# A nanobody interface on an iron-sulfur cluster assembly accessory protein

The target is a bacterial iron-sulfur cluster assembly accessory protein.

Target sequence: MPVTLTETAASEVKRILGEQSVPDGTVLRVGVKGGGCSGFSYDLNFDSETSEKDRVTDFFGVKLAIEKKFDPYLDGTVIDFVTNDLGQRGFKFTNPNVVKSCGCGSSFSV

Starting nanobody, numbered sequentially along the chain: DVQLVESGGGLVQPGGSLRLSCAASESISGLPLLAWYRQGPGEQRELVAVIWRDGSTNYADSVKGRFTISRDNAKNMVYLLMSNLRPEDTAVYYCNRDIGGPWGQGTQVTVSS

Here is the predicted structure of the unmutated complex.
């Protein structure tokens, strides 16, 4: 199962970019990095470049790029934009591969 | 994770200038981008300026010609030079590379006569 971006999350990405004169081909990059309380954490960045190492998929007008090497970590992950229990708005990753997650929701282990 | 700490905010008159600083806890030279965001009273956070790995930059239309983003990889610093400031620039400014969070405390800029 691929990684998906909800309509709500895509709308927030487009709002953040606004009417900026960003380069054509600007993507939202999702990745995995070491660190955090559970050993791994998500990386959610803009990038102006992609390569053949990337899988690029369009969701509601947002190009989502994932380096193929991260497929085992991210397969089936849903990226949403929500208000948490503390009233804070943010991106939320729901990842079926997670064995253990930090209370903040930004770190995981597999 | 790279920790980013913003500083340099303050109270300034319209037409004035400030330079904001963002200190990184680790090397920034490999990051695809670094950016400044801002959140005004009652507003949602918006992207202000981006500096890409290759040194190219992009700006929100509202700040073009007045703001300059730059980076110093040797010092792990990102800067936002703000000139000709307007009351509409009043906001908390954030430096970030990862829009998924977490966000820092930011640095308050207040433009008021």
């Amino acid at each position: 199962m691929p990684v998906t971006l909800t309509e709500t999350a895509a709308s927030e990405v487009k709002r953040i970019l606004g009417e900026q004169s960003v380069p054509d081909g600007t993507v939202l990059r999702v990745g995995v990095k070491g660190g955090g309380c559970s050993g791994f954490s998500y990386d959610l960045n803009f990038d102006s470049e992609t390569s053949e190492k990337d899988r690029v998929t369009d969701f509601f007008g947002v190009k989502l790029a994932i380096e193929k090497k991260f497929d085992p970590y991210l397969d089936g992950t849903v990226i949403d934009f929500v208000t948490n229990d503390l009233g804070q708005r943010g991106f939320k990753f729901t990842n079926p591969n997670v064995v253990k997650s930090c209370g903040c929701g930004s770190s995981f282990s597999v | 994770d790279v920790q980013l700490v913003e500083s340099g905010g303050g109270l300034v008159q319209p037409g004035g200038s400030l330079r904001l600083s963002c200190a990184a806890s680790e090397s920034i030279s490999g990051l695809p981008l670094l950016a400044w965001y801002r959140q005004g009273p009652g507003e949602q956070r918006e992207l202000v300026a981006v500096i890409w790995r290759d040194g190219s930059t992009n700006y929100a239309d509202s700040v073009k010609g007045r703001f300059t983003i730059s980076r110093d990889n040797a010092k792990n610093m990102v800067y936002l030079l703000m000139s000709n400031l307007r009351p509409e620039d009043t906001a908390v400014y954030y430096c970030n590379r990862d829009i998924g969070g977490p966000w820092g405390q930011g640095t308050q800029v207040t433009v008021s006569s």

Every structure here is computed, and every statement about binding is drawn from those models rather than from measurement.

## The CDRs and the target's Y42–D47 strand

The first design carries L33→V/R97→S. Binder L33, in CDR1, rests against target N45 and F46, while R97, in CDR3, forms a salt bridge with target D43 and lies near the like-charged K33. Predicted binding is greatly reduced, and no reliable pose emerges. Shortening both side chains may withdraw too much support from the target strand, although their effects cannot be separated.

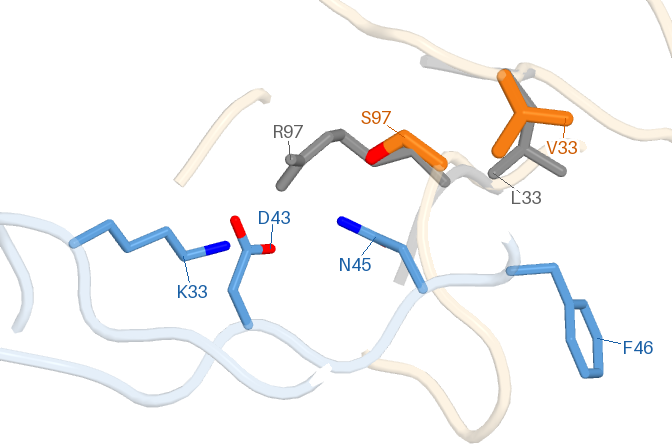
Binder L33→V/R97→S laid onto the earlier pose near target K33, D43, N45 and F46, with old side chains gray, new ones orange and target residues blue. Each close-up shows one of several predicted models, with close polar atoms joined by dashes; the text follows the consensus of the predictions, so the two can differ.

Again from the starting sequence, L33→I/N58→Y/D98→F alters all three CDRs. Binder L33 touches target N45 and F46, and N58 hydrogen-bonds to the backbone of target S21. Binder D98 pairs with target K33, sits near D43 and bonds to the L44 backbone. This design is predicted to bind far worse, with no trustworthy placement. Two polar residues become aromatic at once, and any of the three changes could be responsible.

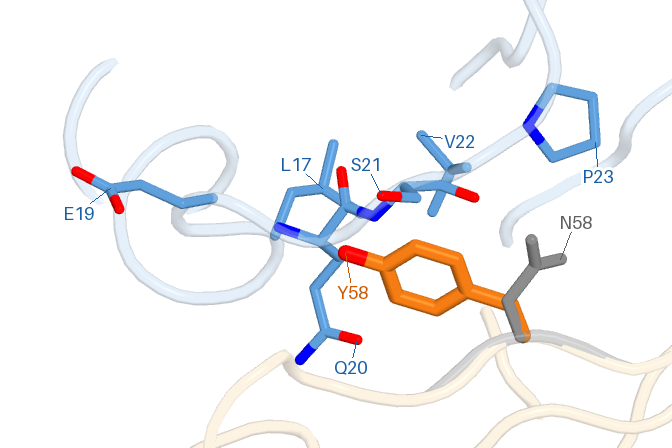
Binder N58→Y, superimposed on the earlier pose, beside target Q20, S21 and V22.

V50→A/Y59→R/G100→N changes residues with little hold on the target. In CDR2, V50 has no consistent contact and Y59 grazes target Q20 and S21; in CDR3, G100 brushes target L44 and F91. The modelled interaction gets stronger, and this becomes the working design. Binder N100 now hydrogen-bonds to the target Y42 backbone and leans on L44, whereas A50 and R59 add little directly. Elsewhere, binder D1 reaches target K33 and binder N58 bonds to Q20, but binder L33 loosens from F46 and R97 loses its salt bridge. N100 is a plausible, though untested, source of the gain.

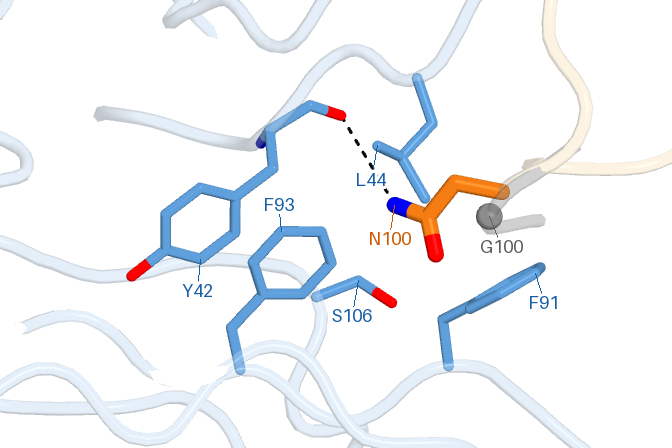
Binder G100→N among target Y42, L44, F91 and F93.

I99→Y replaces a CDR3 residue that nestles among target I16, L28, L44, F46 and F91 and shares a backbone hydrogen bond with L44. Predicted affinity decreases sharply, and the complex cannot be modelled with confidence. The pocket probably suits a compact hydrophobic side chain, leaving tyrosine's ring too large and its hydroxyl without a partner.

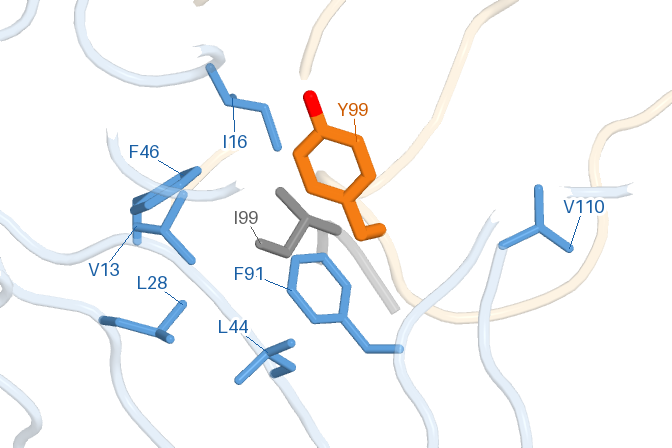
Binder I99→Y with target I16, L28, L44, F46 and F91.

G101→D puts an acid at a CDR3 position that only skims target K33. The change is expected to hurt badly and leaves no dependable pose. The contacts do not explain this, since a nearby lysine might welcome an acid; repulsion from target D43 or binder D98 is one possibility.

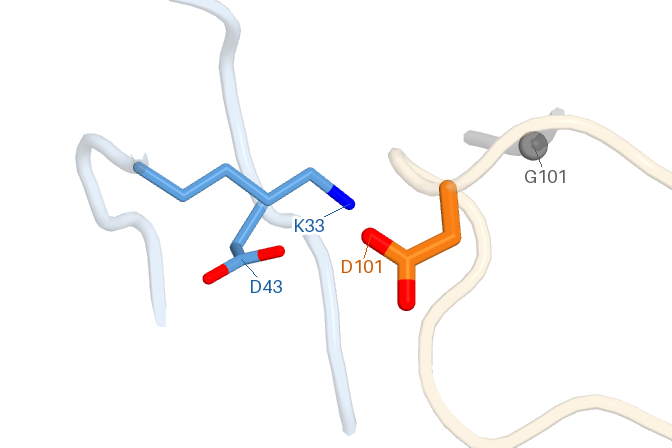
Binder G101→D placed on the earlier pose near target K33 and D43.

In L33→F/N100→Q, the binder's leucine by now hardly reaches target F46, and its asparagine engages the target Y42 backbone and L44. Predicted binding is improved, and both changes enter the working design. Binder F33 restores packing against target F46, Q100 keeps the asparagine's contacts while extending to target F91, and R97 regains its bridge to target D43. Both larger side chains seem to close gaps, so neither can take sole credit.

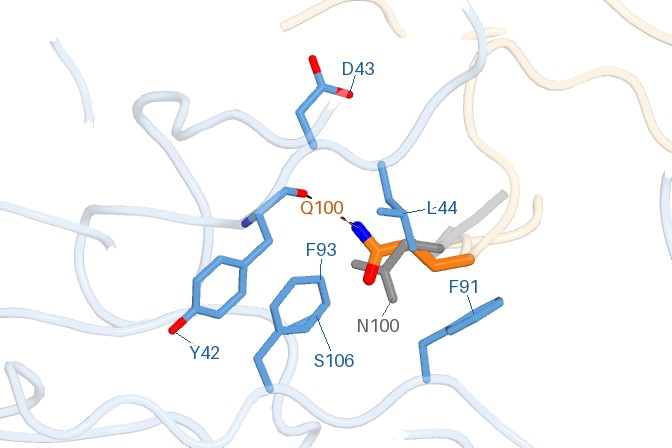
Binder N100→Q near target Y42, L44 and F91.

D98→R reverses a charge in CDR3. The binder's aspartate touches target L44 and bonds to its backbone, but also lies close to the acidic target D43. Predicted affinity increases, and the arginine is carried forward. R98 gives up the L44 contacts to lie against target D43 in a salt bridge. Binder Q100 also gains contact with target D43 and S109, and binder N58 with S21. Relief of the repulsion between two acids is a likely reason.

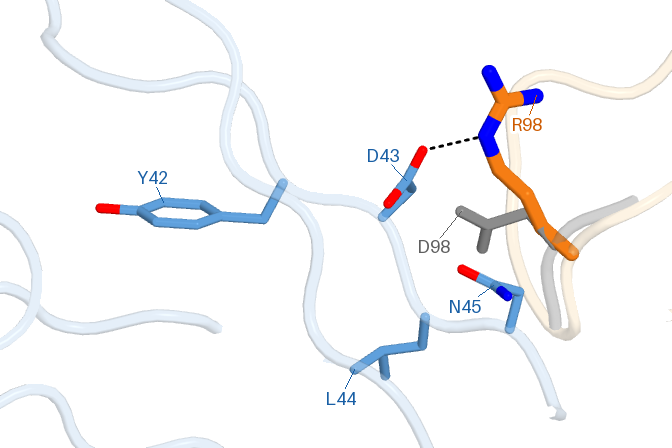
Binder D98→R alongside target D43 and L44.

## CDR2 and the target's Q20–P23 and D47–E49 segments

The next design is F33→V/R53→N/N58→Q. Binder F33 lies against target F46, R53 forms salt bridges with target D47 and E49, and N58 bonds to target Q20 while touching S21. The modelled interaction gets much weaker, and the pose is uncertain. Aromatic packing and a positive charge disappear together, so the mild lengthening at position 58 cannot be judged alone.

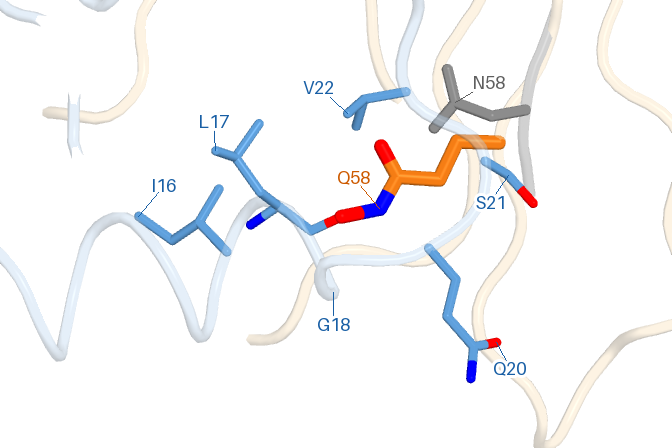
Binder N58→Q near target Q20, S21 and V22.

R53→H/N58→L revisits the binder arginine that pairs with target D47 and E49 and the asparagine that bonds to target Q20. Predicted binding is again greatly reduced, without a credible pose. Histidine is shorter than arginine and mostly neutral, and leucine's side chain cannot hydrogen-bond, so both polar attachments may be lost.

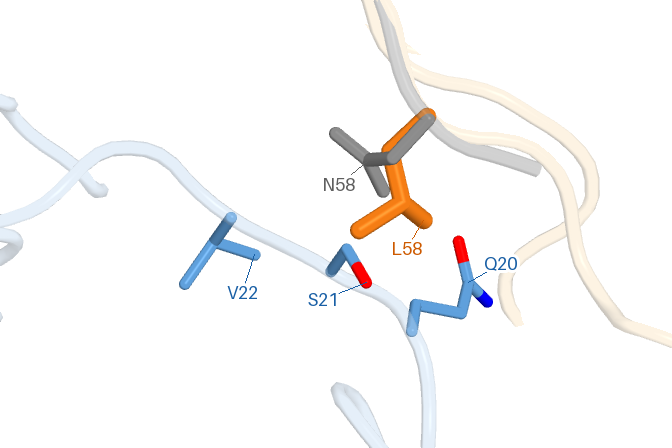
Binder N58→L overlaid on the earlier pose beside target Q20, S21 and V22.

N58→Y alone changes the binder residue lying against target Q20 and S21. The design is predicted to bind far worse. Y58 still bonds to target Q20 but no longer touches S21, and the framework suffers: binder L47 loses its packing and backbone bond with Q20, and binder Q44 leaves target R15. The larger ring appears to disturb how the neighbouring framework sits against the target.

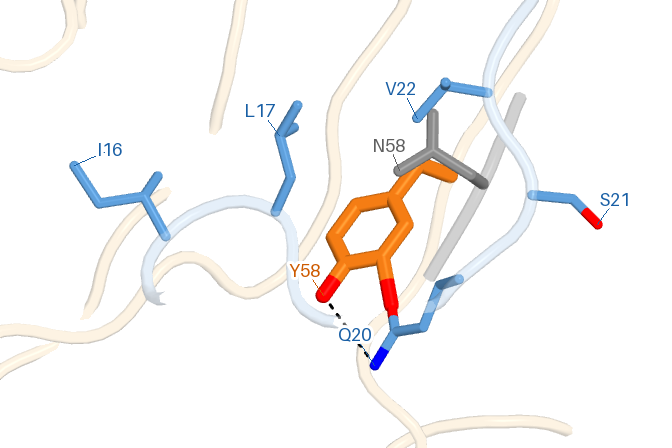
Binder N58→Y with target I16, Q20 and S21.

R53→D turns the binder's partner for target D47 and E49 into an acid. Predicted affinity decreases steeply. Both salt bridges vanish, and D53 merely grazes target S48. Binder Q44 picks up target R89, but binder L47 stops packing against Q20 and Q100 against D43. This acidic patch probably needs a positive partner, which also fits the designs containing asparagine or histidine here.

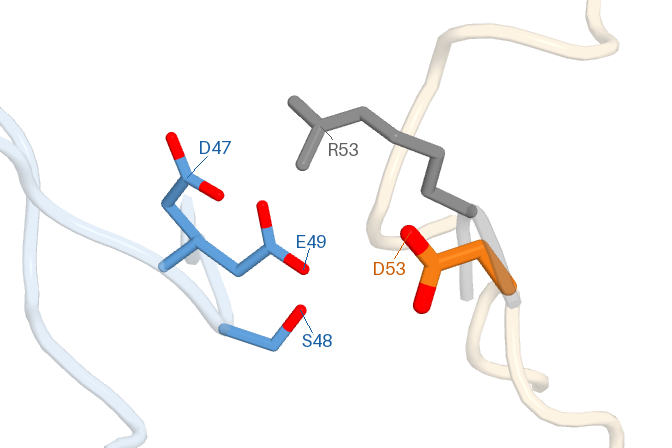
Binder R53→D near target D47, S48 and E49.

P32→N/W52→I/R97→Q touches each CDR. Binder P32 rests on target D47, W52 spreads across target V22, P23, T26, F46, D47 and S48, and R97 pairs with target D43. Together the changes are expected to hurt greatly, and no convincing complex forms in the model. Isoleucine is unlikely to cover the tryptophan's broad footprint, though the other changes may contribute.

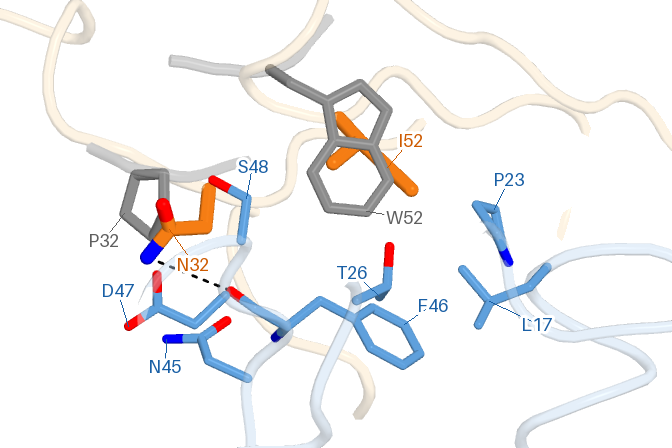
Binder P32→N/W52→I with target P23, T26, F46, D47 and S48.

## CDR3, the hydrophobic pocket and its surroundings

In S56→G/G101→S, binder S56 of CDR2 has only a glancing contact with target P23, and G101 makes a backbone hydrogen bond to target S109. Predicted binding is essentially unchanged, and the working design stays as it is. G56 has no lasting contact, while S101 touches target V110 and bonds to its backbone, and binder W103 also packs against V110. Position 101 seems to accept a small neutral residue, trading one bond for another.

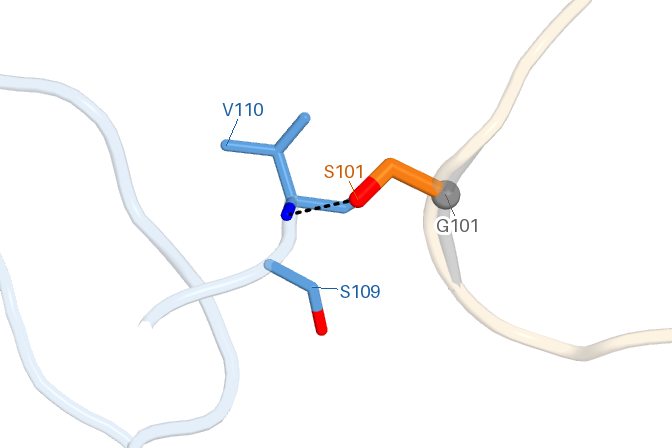
Binder G101→S beside target S109 and V110.

R59→Y/I99→D changes binder R59, whose backbone now bonds to target Q20, and I99, which fills the pocket around target L28, L44 and F91. The modelled interaction gets far weaker, and the nanobody has no reliable position. Burying a charge among hydrophobic residues is the likelier cause, since tyrosine occupied position 59 in the starting complex.

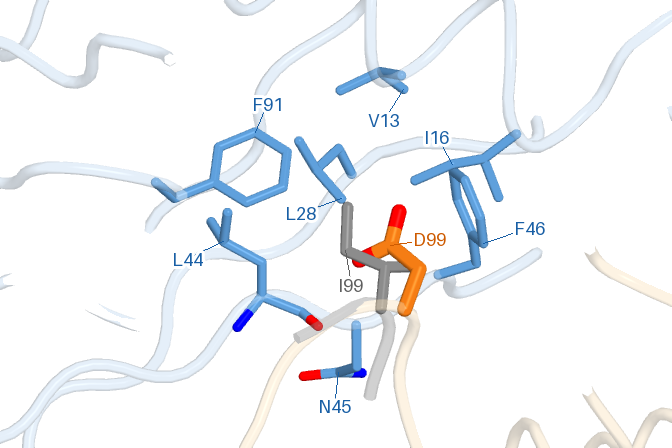
Binder I99→D laid onto the earlier pose among target I16, L28, L44, F46 and F91.

W52→T/R59→H/G101→Y replaces the binder tryptophan spanning target P23 and F46, along with two residues whose backbones bond to target Q20 and S109, respectively. Predicted affinity falls a long way, with no secure pose. Threonine may leave the tryptophan's surface uncovered, and tyrosine may crowd the end of CDR3, but neither effect is isolated.

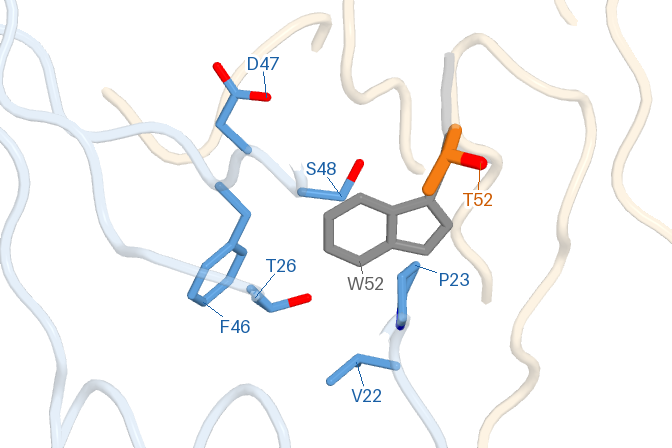
Binder W52→T superimposed on the earlier pose near target V22, P23, F46 and S48.

R98→Y exchanges the binder arginine that lies against target D43 and forms a salt bridge with it. The design is predicted to bind about as well and is not adopted. Y98 packs against target D43 and L44, while binder R97 loses both its bridge to D43 and its unfavorable proximity to target K33. The earlier gain at position 98 may therefore owe more to removing the acid than to adding a positive charge.

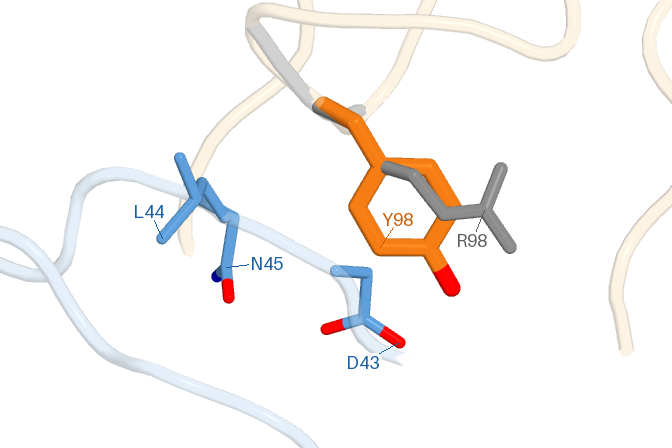
Binder R98→Y beside target D43, L44 and N45.

F33→M alters the CDR1 residue resting on target F46. Predicted binding holds steady, and the working design keeps phenylalanine. M33 makes the same contact, suggesting that hydrophobic reach matters more here than an aromatic ring.

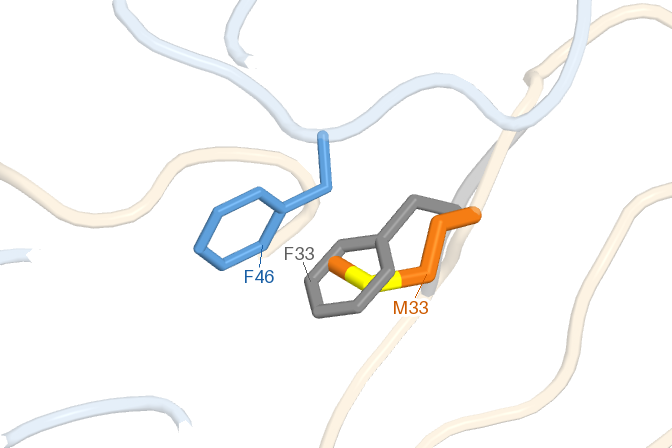
Binder F33→M against target F46.

R97→N removes a binder charge that attracts target D43 but also sits near target K33. Predicted affinity stays about level, so the arginine remains. N97 only brushes target N45. The lost attraction and lost repulsion may roughly cancel, especially with binder R98 still available to pair with target D43.

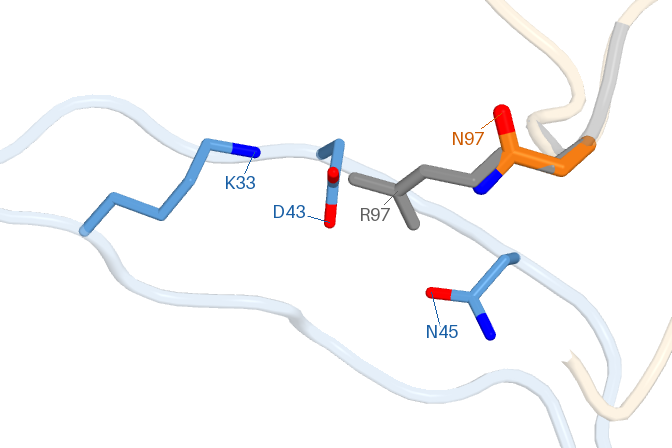
Binder R97→N near target K33, D43 and N45.

W52→Y/S56→F/Q100→I changes the broadly packed binder W52, the S56 that skims target P23, and the Q100 that bonds to the target Y42 backbone and touches D43, L44, F91 and S109. The modelled interaction is about as strong as before, and the working design is retained. Binder Y52 covers only target V22, P23 and S48, but F56 adds packing on S21, V22 and P23. Binder I100 loses the hydrogen bond and gains target F93. Binder D54 reaches target P23, N58 shifts its bonding from target Q20 to S21, and the framework lets go of target R15. New hydrophobic contacts plausibly offset the losses.

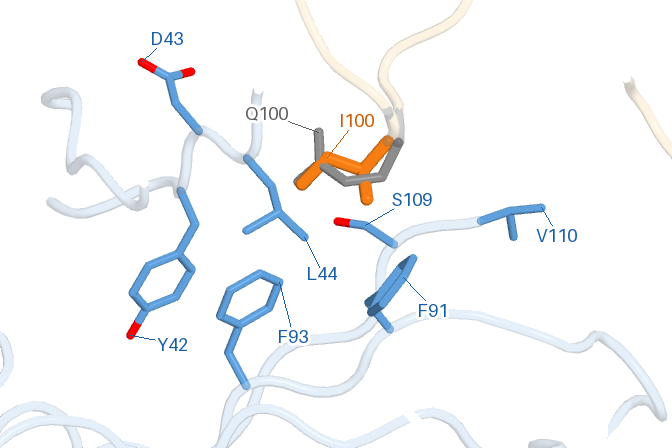
Binder Q100→I among target Y42, L44, F91, F93 and S109.

## The interface as a whole

The best design differs from the start by L33→F/V50→A/Y59→R/D98→R/G100→Q. It is predicted to bind far better, with a confidently modelled interface.

Its sequence is: DVQLVESGGGLVQPGGSLRLSCAASESISGLPFLAWYRQGPGEQRELVAAIWRDGSTNRADSVKGRFTISRDNAKNMVYLLMSNLRPEDTAVYYCNRRIQGPWGQGTQVTVSS

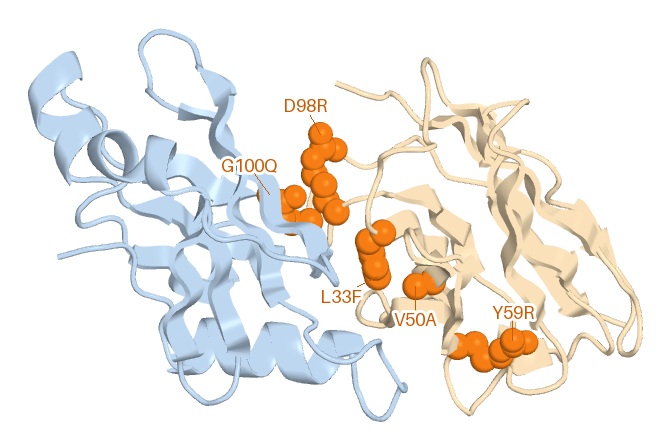
The final complex, with the target pale blue, the binder pale orange and side chains that differ from the start shown as orange spheres.

The predictions favor a compact hydrophobic anchor, binder I99, in the pocket formed by target I16, L28, L44, F46 and F91. They also favor arginine at binder position 53 opposite target D47 and E49, and a small amide at 58 beside target Q20 and S21, where the framework also meets the target. Binder position 52 appears to need a broad aromatic residue, with tyrosine tolerated in the company of F56 and I100.

Other binder positions allow more choice. Phenylalanine or methionine at 33 reaches target F46, and arginine or tyrosine at 98 suits target D43. Position 100 is well served by glutamine, which combines a bond to the target backbone with packing, while position 101 favors glycine or serine. The salt bridge from R97 appears dispensable when R98 is present.

The models argue against acids at binder positions 53, 98 and 101, and against tyrosine at 58 or 99. An acid at 99, a β-branched residue at 33 and a small residue at 52 also look unpromising, although each was tested only alongside other changes.